# Side-chain changes in a nanobody designed against corrinoid adenosyltransferase

The target was a corrinoid adenosyltransferase, or possibly one domain of it, from an unclassified Chloroflexota bacterium.

Target sequence: MSAARRTSARVTTRTGDGGDTSLFSKDRVRKTDPRIDALGDLDEAQSAIGMARAMAPRSSLGRELLELQRGLYVAMSEVATPRLDLARLPQRIDAAALERLDRALEKARASVRVEGRFVIPGETRIAAAVDYARTVARRAERSVVACVDAGLVDADPLLPWLNRASDFLFVLARASERAPRPAKSATAKSQAKTRRAKR

Starting nanobody (VHH, 116 residues): EVKLVESGGGLVQPGGSLRLSCAASGSISSFYVVGWYRQTPGKQRDLVADINRKGKTFYGDSVKGRFTISRDNTKNTVYLQMNSLKPEDTAVYYCYGYERDSGTYWGQGTQVTVSS

Co-folded model of the target and the binder:
Amino acid sequence: MSAARRTSARVTTRTGDGGDTSLFSKDRVRKTDPRIDALGDLDEAQSAIGMARAMAPRSSLGRELLELQRGLYVAMSEVATPRLDLARLPQRIDAAALERLDRALEKARASVRVEGRFVIPGETRIAAAVDYARTVARRAERSVVACVDAGLVDADPLLPWLNRASDFLFVLARASERAPRPAKSATAKSQAKTRRAKR
Amino acid sequence: EVKLVESGGGLVQPGGSLRLSCAASGSISSFYVVGWYRQTPGKQRDLVADINRKGKTFYGDSVKGRFTISRDNTKNTVYLQMNSLKPEDTAVYYCYGYERDSGTYWGQGTQVTVSS
């Protein structure tokens, strides 16, 4: 009986002004809504990837970074949408999106020989920017976890996708450090050699 | 590597009850979320209910008030108590869970049929 109660230990705002319920409720509660933090962090990750992409215009790295930015836009729409309304979104981070990212990651890993090396970011300007974007993306993932913990956001496949995005950024940074500037057939030879190697 | 195995499905009359269990072969204490989806032929899987590592529950509108999800981390088991069952609840019910390092796990499904 008393239990029904008043667990409303937080509802002081509710009692403060019944005539203005919709306004002050929205203002005060929404300022601490974990989705607001997650959206901000995702937006920052979007921008950090954009900074890296600006250093690599008209390149395969730039195209991969743009694809991640497009995925982050979709992720932001999903985080902003109530769980019951997700079916109405024109696009979500779905299983197909995760599969596409996994294939891109696998392909990029095959072209890079990072065998248990300890990596200190900063070898090149582009790789440093991609590594920074990676760390921002990892922080954004943690903020989305907070939304999942609050029951506000679906975990699957959004969280796996975010996790893979940061892994992909790591591999892209490593690839950008090693690749000689691809010329006519250099990229094809390098990729073929890497893939052939120890299959 | 965790396997999820559902049990407790079957045939029940409208208004009846069933309790689904999902036994995990390993620890689920670190899973961000565990829960149940259901699927009818020709349709996508619909989220029925889930419960996160903080104990927060979420229910689809069509089952809210009738279904109760719970988890027992010491037994690595997720339960779905289904009361006041309707013909519309007929589906294959899948247990699922998400864990940060290992990704998403799905069970093989258990059939629930609500019919007179």

The site was mostly helical. It mixed charged target residues (R83, R142, D149, D156) with nonpolar ones (L84, V145, V148, A155, L159, P160). Numbering runs sequentially along each chain and follows no antibody scheme. All structures and outcomes described here were predicted by computation, and none was measured.

Each step altered the working design, the highest-ranked sequence up to that point. The first was the starting nanobody, which could not be placed reliably on the target.

## Step 1: Y32→S

With Y32→S in CDR1, the design ranked far higher. Where there had been no dependable binding mode, the new serine lay against target D149. The tyrosine may have been too large for this spot, although its own contacts could not be established. The change was carried forward.

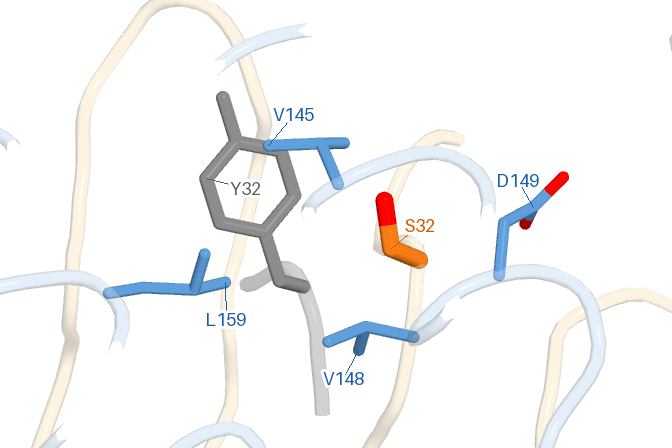
Y32→S near target V145, V148, D149 and L159, with the old side chain in gray, the new one in orange and target residues in blue. Throughout, dashed lines are the polar contacts of just the one model drawn; some don't hold up in repeat predictions, and the text doesn't count them.

## Step 2: R53→M

Predicted affinity decreased with R53→M in CDR2. The arginine had only grazed target D149, and methionine made no consistent contact, although binder Y98 gained packing against target A155. Losing a positive charge near the aspartate plausibly outweighed that gain. R53 was retained.

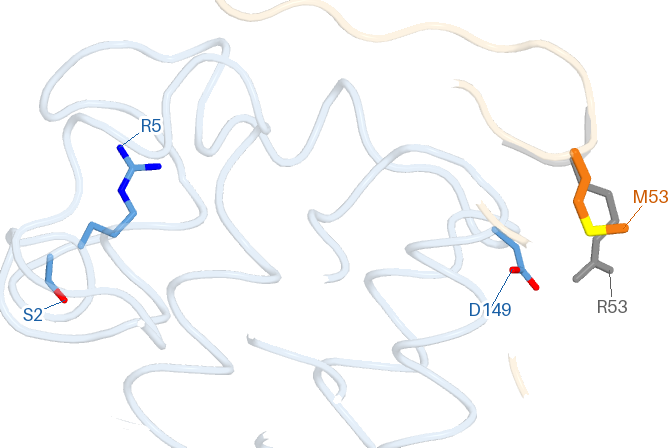
R53→M with target S2, R5 and D149.

## Step 3: R100→Y and T104→S

The CDR3 changes R100→Y and T104→S together had a strongly positive predicted effect. Binder R100 had rested on target V145 while holding its charge close to the similarly charged target R142. Tyrosine packed against both, suggesting that repulsion had given way to a ring lying along the arginine. At binder position 104, serine kept little of threonine's contact with target P160. Both changes entered the working design, and this step could not apportion the gain between them.

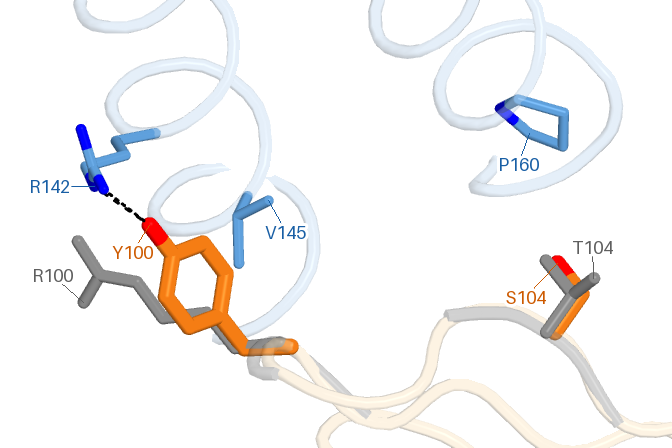
R100→Y and T104→S with target R142, V145 and P160.

## Step 4: T57→I

The CDR2 variant T57→I was inferior by the score. Neither side chain made lasting contact with the target. Elsewhere, binder N52 gained packing against target D149 while binder S32 lost it, so the effect may have been indirect, through a small rearrangement of the loops. The change was dropped.

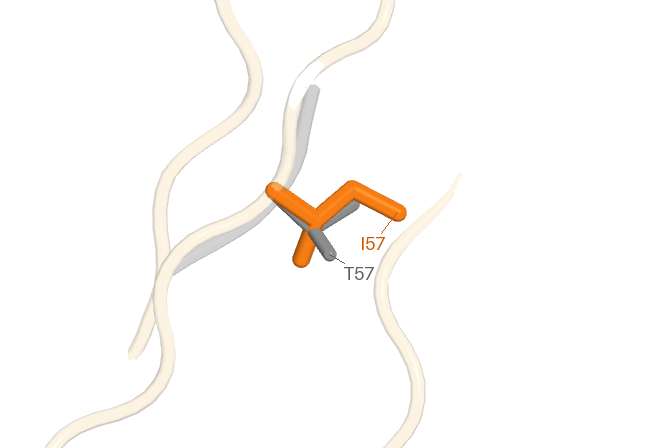
T57→I, with the old binder laid onto the new pose and no target residue close enough to draw.

## Step 5: F58→L

F58→L in CDR2 was predicted to be severely damaging. Phenylalanine had lain against target R83 and L84, and with leucine the nanobody could no longer be positioned with confidence. Leucine is also hydrophobic, so the broad, flat ring was probably what suited this patch. F58 stayed.

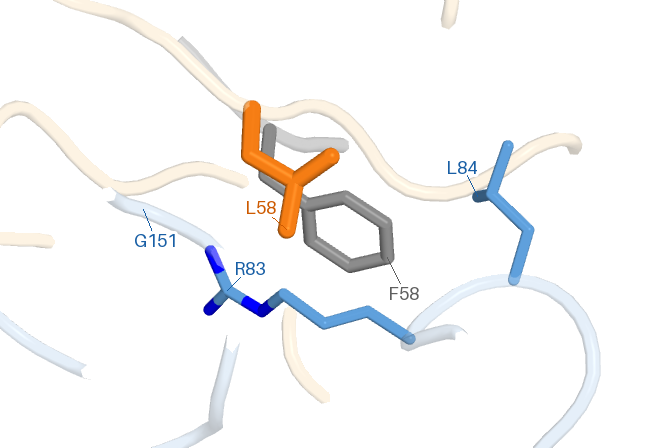
F58→L with target R83, L84 and G151.

## Step 6: D50→Y

The design carrying D50→Y in CDR2 ranked far lower. The aspartate had formed a salt bridge with target R83, whereas the variant had no well-defined binding mode. Tyrosine removed the complementary charge and added bulk, and either could have been responsible. D50 was kept.

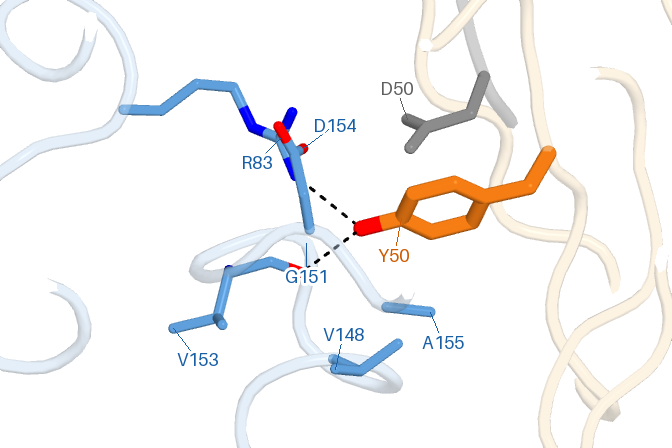
D50→Y with target R83, V148, D154 and A155.

## Step 7: Y96→L

Predicted affinity decreased sharply with Y96→L in CDR3. Tyrosine had covered target A155 and D156, but leucine scarcely reached D156, and binder S32 also lost its packing against target D149. The shorter side chain apparently could not span the gap to this target loop. The change was discarded.

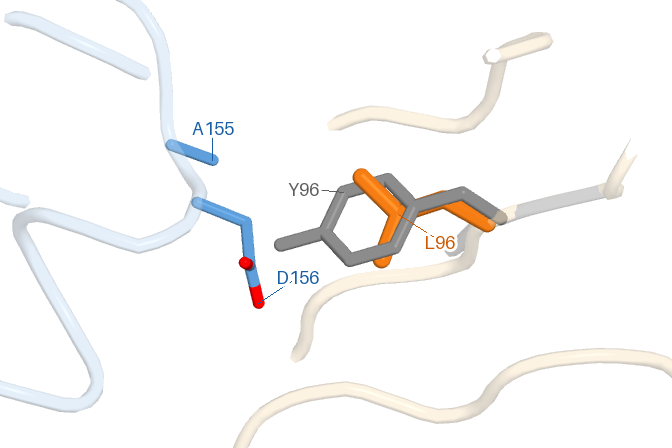
Y96→L with target A155 and D156.

## Step 8: D50→W

The predicted effect of D50→W in CDR2 was strongly negative. As with tyrosine, the charge that paired with target R83 was removed, and no reliable complex emerged. Both results were consistent with a need for a small acidic residue, though two bulky replacements could not separate charge from size. The working design was unchanged.

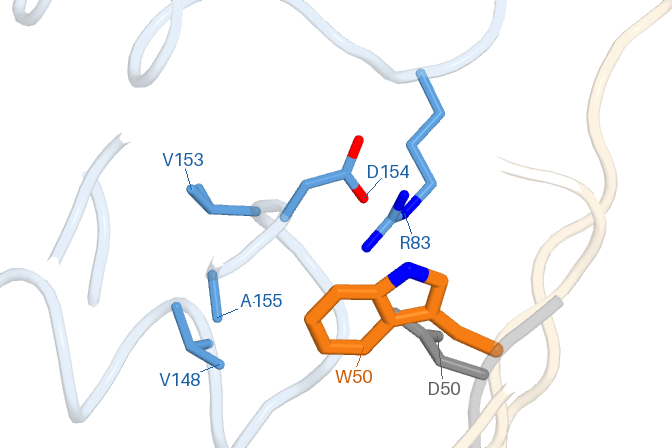
D50→W with target R83, V148, D154 and A155.

## Step 9: F58→K and Y100→R

Combining F58→K in CDR2 with Y100→R in CDR3 gave a design far inferior by the score. Binder F58 had contacted target R83 and L84, and binder Y100 had contacted target R142 and V145. The variant's placement was too uncertain to assign contacts. Each change exchanged a ring for a positive charge where a target arginine had been adjacent, so repulsion and lost packing were both plausible causes. Neither was adopted.

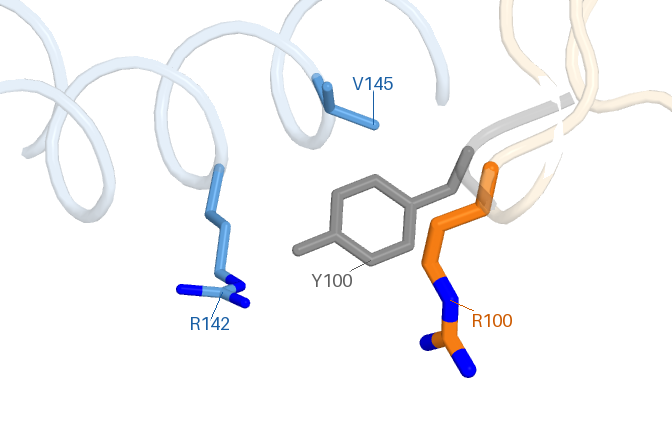
Y100→R with target R142 and V145, the variant laid onto the earlier design's pose.

## Step 10: S32→H

S32→H in CDR1 was predicted to be advantageous. Serine had packed against target D149 and hydrogen-bonded to it. Histidine preserved both interactions and also reached target V145. Its polar ring, smaller than that of the original tyrosine, seemed to add surface without crowding the site. H32 joined the working design.

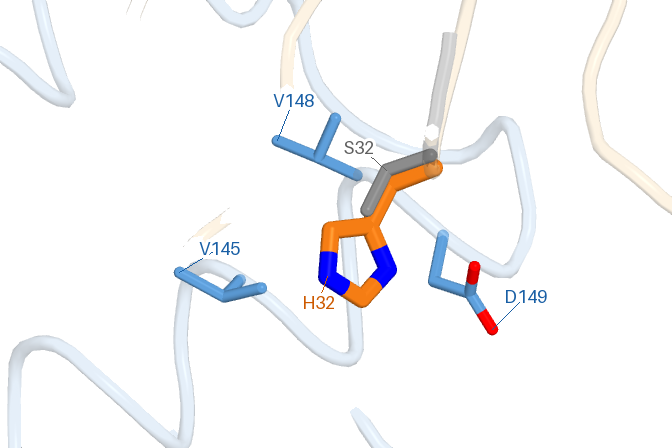
S32→H with target V145, V148 and D149.

## Step 11: N52→G and Y100→F

N52→G in CDR2 and Y100→F in CDR3 were predicted to be tolerated together, leaving the rank about the same. Asparagine had hydrogen-bonded to the backbone of target D149, whereas glycine only brushed target V148 and D149. Binder R53 and K54, however, gained backbone-to-backbone hydrogen bonds with that aspartate, and R53 also packed against it.

Phenylalanine kept tyrosine's contacts with target R142 and V145 and added target E141, while binder Y98 lost contact with target V145. These gains and losses may have cancelled out. Neither change was carried forward.

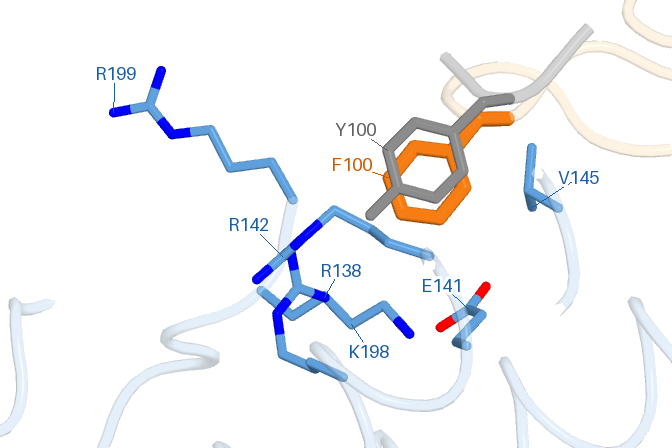
Y100→F with target E141, R142 and V145 among the surrounding residues.

## Step 12: Y100→D

With Y100→D in CDR3, predicted affinity decreased greatly. Tyrosine's packing against target R142 and V145 shrank to a marginal contact with V145. An acid might have been expected to pair with the arginine, but no salt bridge appeared. The position therefore seemed to depend more on aromatic surface than on opposite charge. Y100 remained.

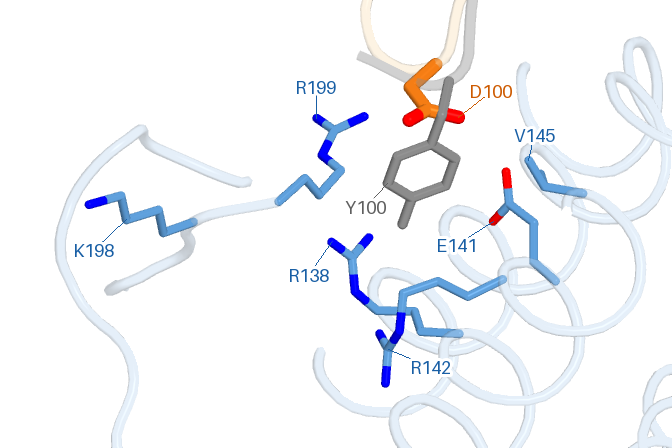
Y100→D with target R138, E141, R142 and V145.

## Step 13: F58→L

F58→L, now made in the design containing H32, again ranked far lower. The ring's contacts with target R83 and L84 gave way to an unresolved binding mode. The added CDR1 contact apparently could not compensate, and F58 was kept.

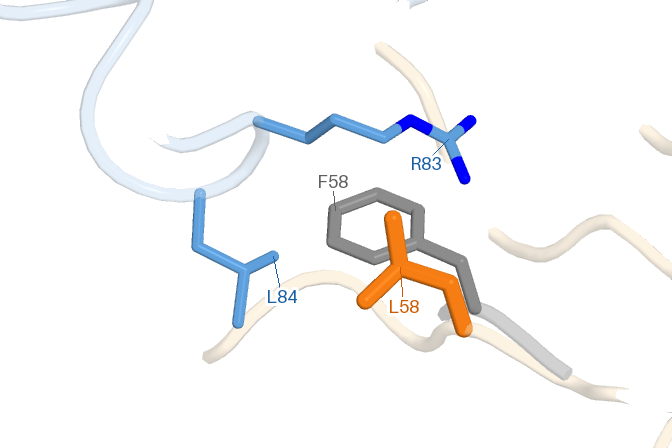
F58→L with target R83 and L84.

## Step 14: Y98→R and D101→E

The CDR3 pair Y98→R and D101→E was predicted to be highly damaging. Arginine retained tyrosine's packing against target V145 and L159 and formed a salt bridge with target D149. Glutamate lost the faint contact that binder D101 had made with target A197.

The nanobody also shifted. Its Y37 gained a hydrogen bond to the backbone of target D156, but three interactions disappeared: binder H32 with target V145, binder Y96 with target D156, and the salt bridge from binder R53 to target D149. The new arginine may have competed with R53 for that aspartate, although neither change was tested alone. Both were discarded.

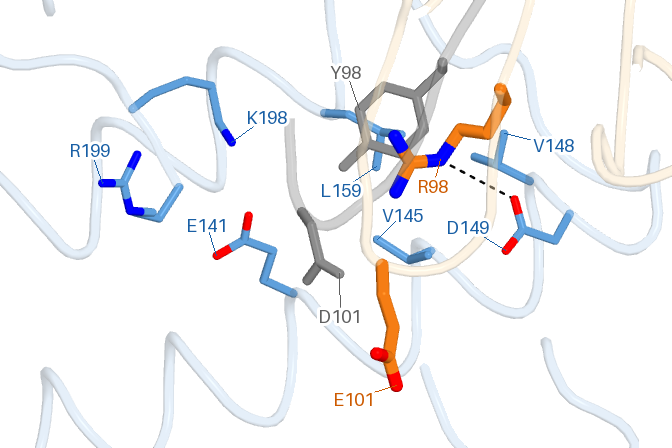
Y98→R and D101→E with target V145, V148, D149 and L159.

## Step 15: S104→L

S104→L in CDR3 had a large negative predicted effect. Serine had made only glancing contact with target D156 and P160, yet the leucine variant could not be placed reliably. Since both serine and threonine had been accommodated, there may have been too little room for a larger side chain. S104 was retained.

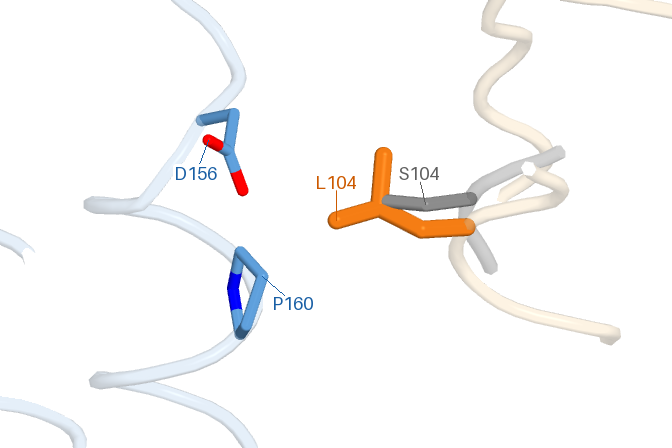
S104→L with target D156 and P160.

## The design with Y32→H, R100→Y and T104→S

The best design overall was the one reached in step 10. It ranked far higher than the start and had a confidently predicted interface.

Final sequence: EVKLVESGGGLVQPGGSLRLSCAASGSISSFHVVGWYRQTPGKQRDLVADINRKGKTFYGDSVKGRFTISRDNTKNTVYLQMNSLKPEDTAVYYCYGYEYDSGSYWGQGTQVTVSS

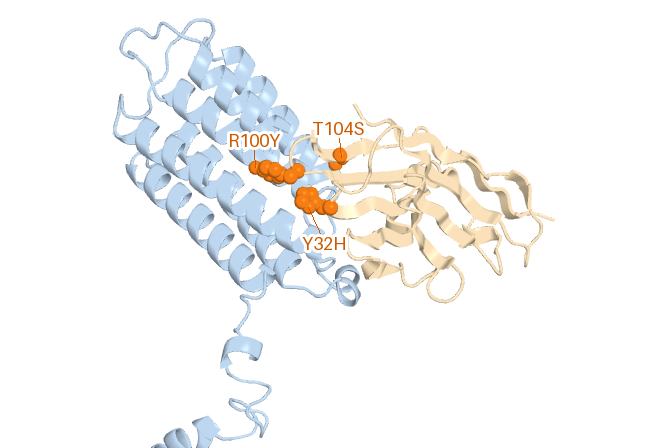
The final complex, with the target in pale blue, the binder in pale orange and side chains that differ from the start as orange spheres.

## What the predictions favored

The predictions favored aromatic side chains at three binder positions: F58 against target R83 and L84, Y96 against target A155 and D156, and Y100 against target R142 and V145. Phenylalanine was tolerated at position 100 when accompanied by N52→G. Further packing came from binder Y98 on target V145 and L159 and from binder V33 on target V148. In the binder's framework, Y37 and W106 met target D156 and Q44 met target A95, though these three and V33 were never varied.

Polar contacts centered on two target residues. Target R83 was best matched by the small, acidic binder D50. Target D149 was engaged by a medium-sized hydrogen-bonding ring at binder position 32, a positive charge at 53, and a hydrogen bond from binder N52 to its backbone.

In the binder, the predictions disfavored tyrosine at 32, large aromatics at 50, methionine at 53, isoleucine at 57, leucine at 58, 96 or 104, and aspartate at 100. Designs with lysine at 58 or arginine at 98 or 100 also ranked far lower, although each of those comparisons involved a second change.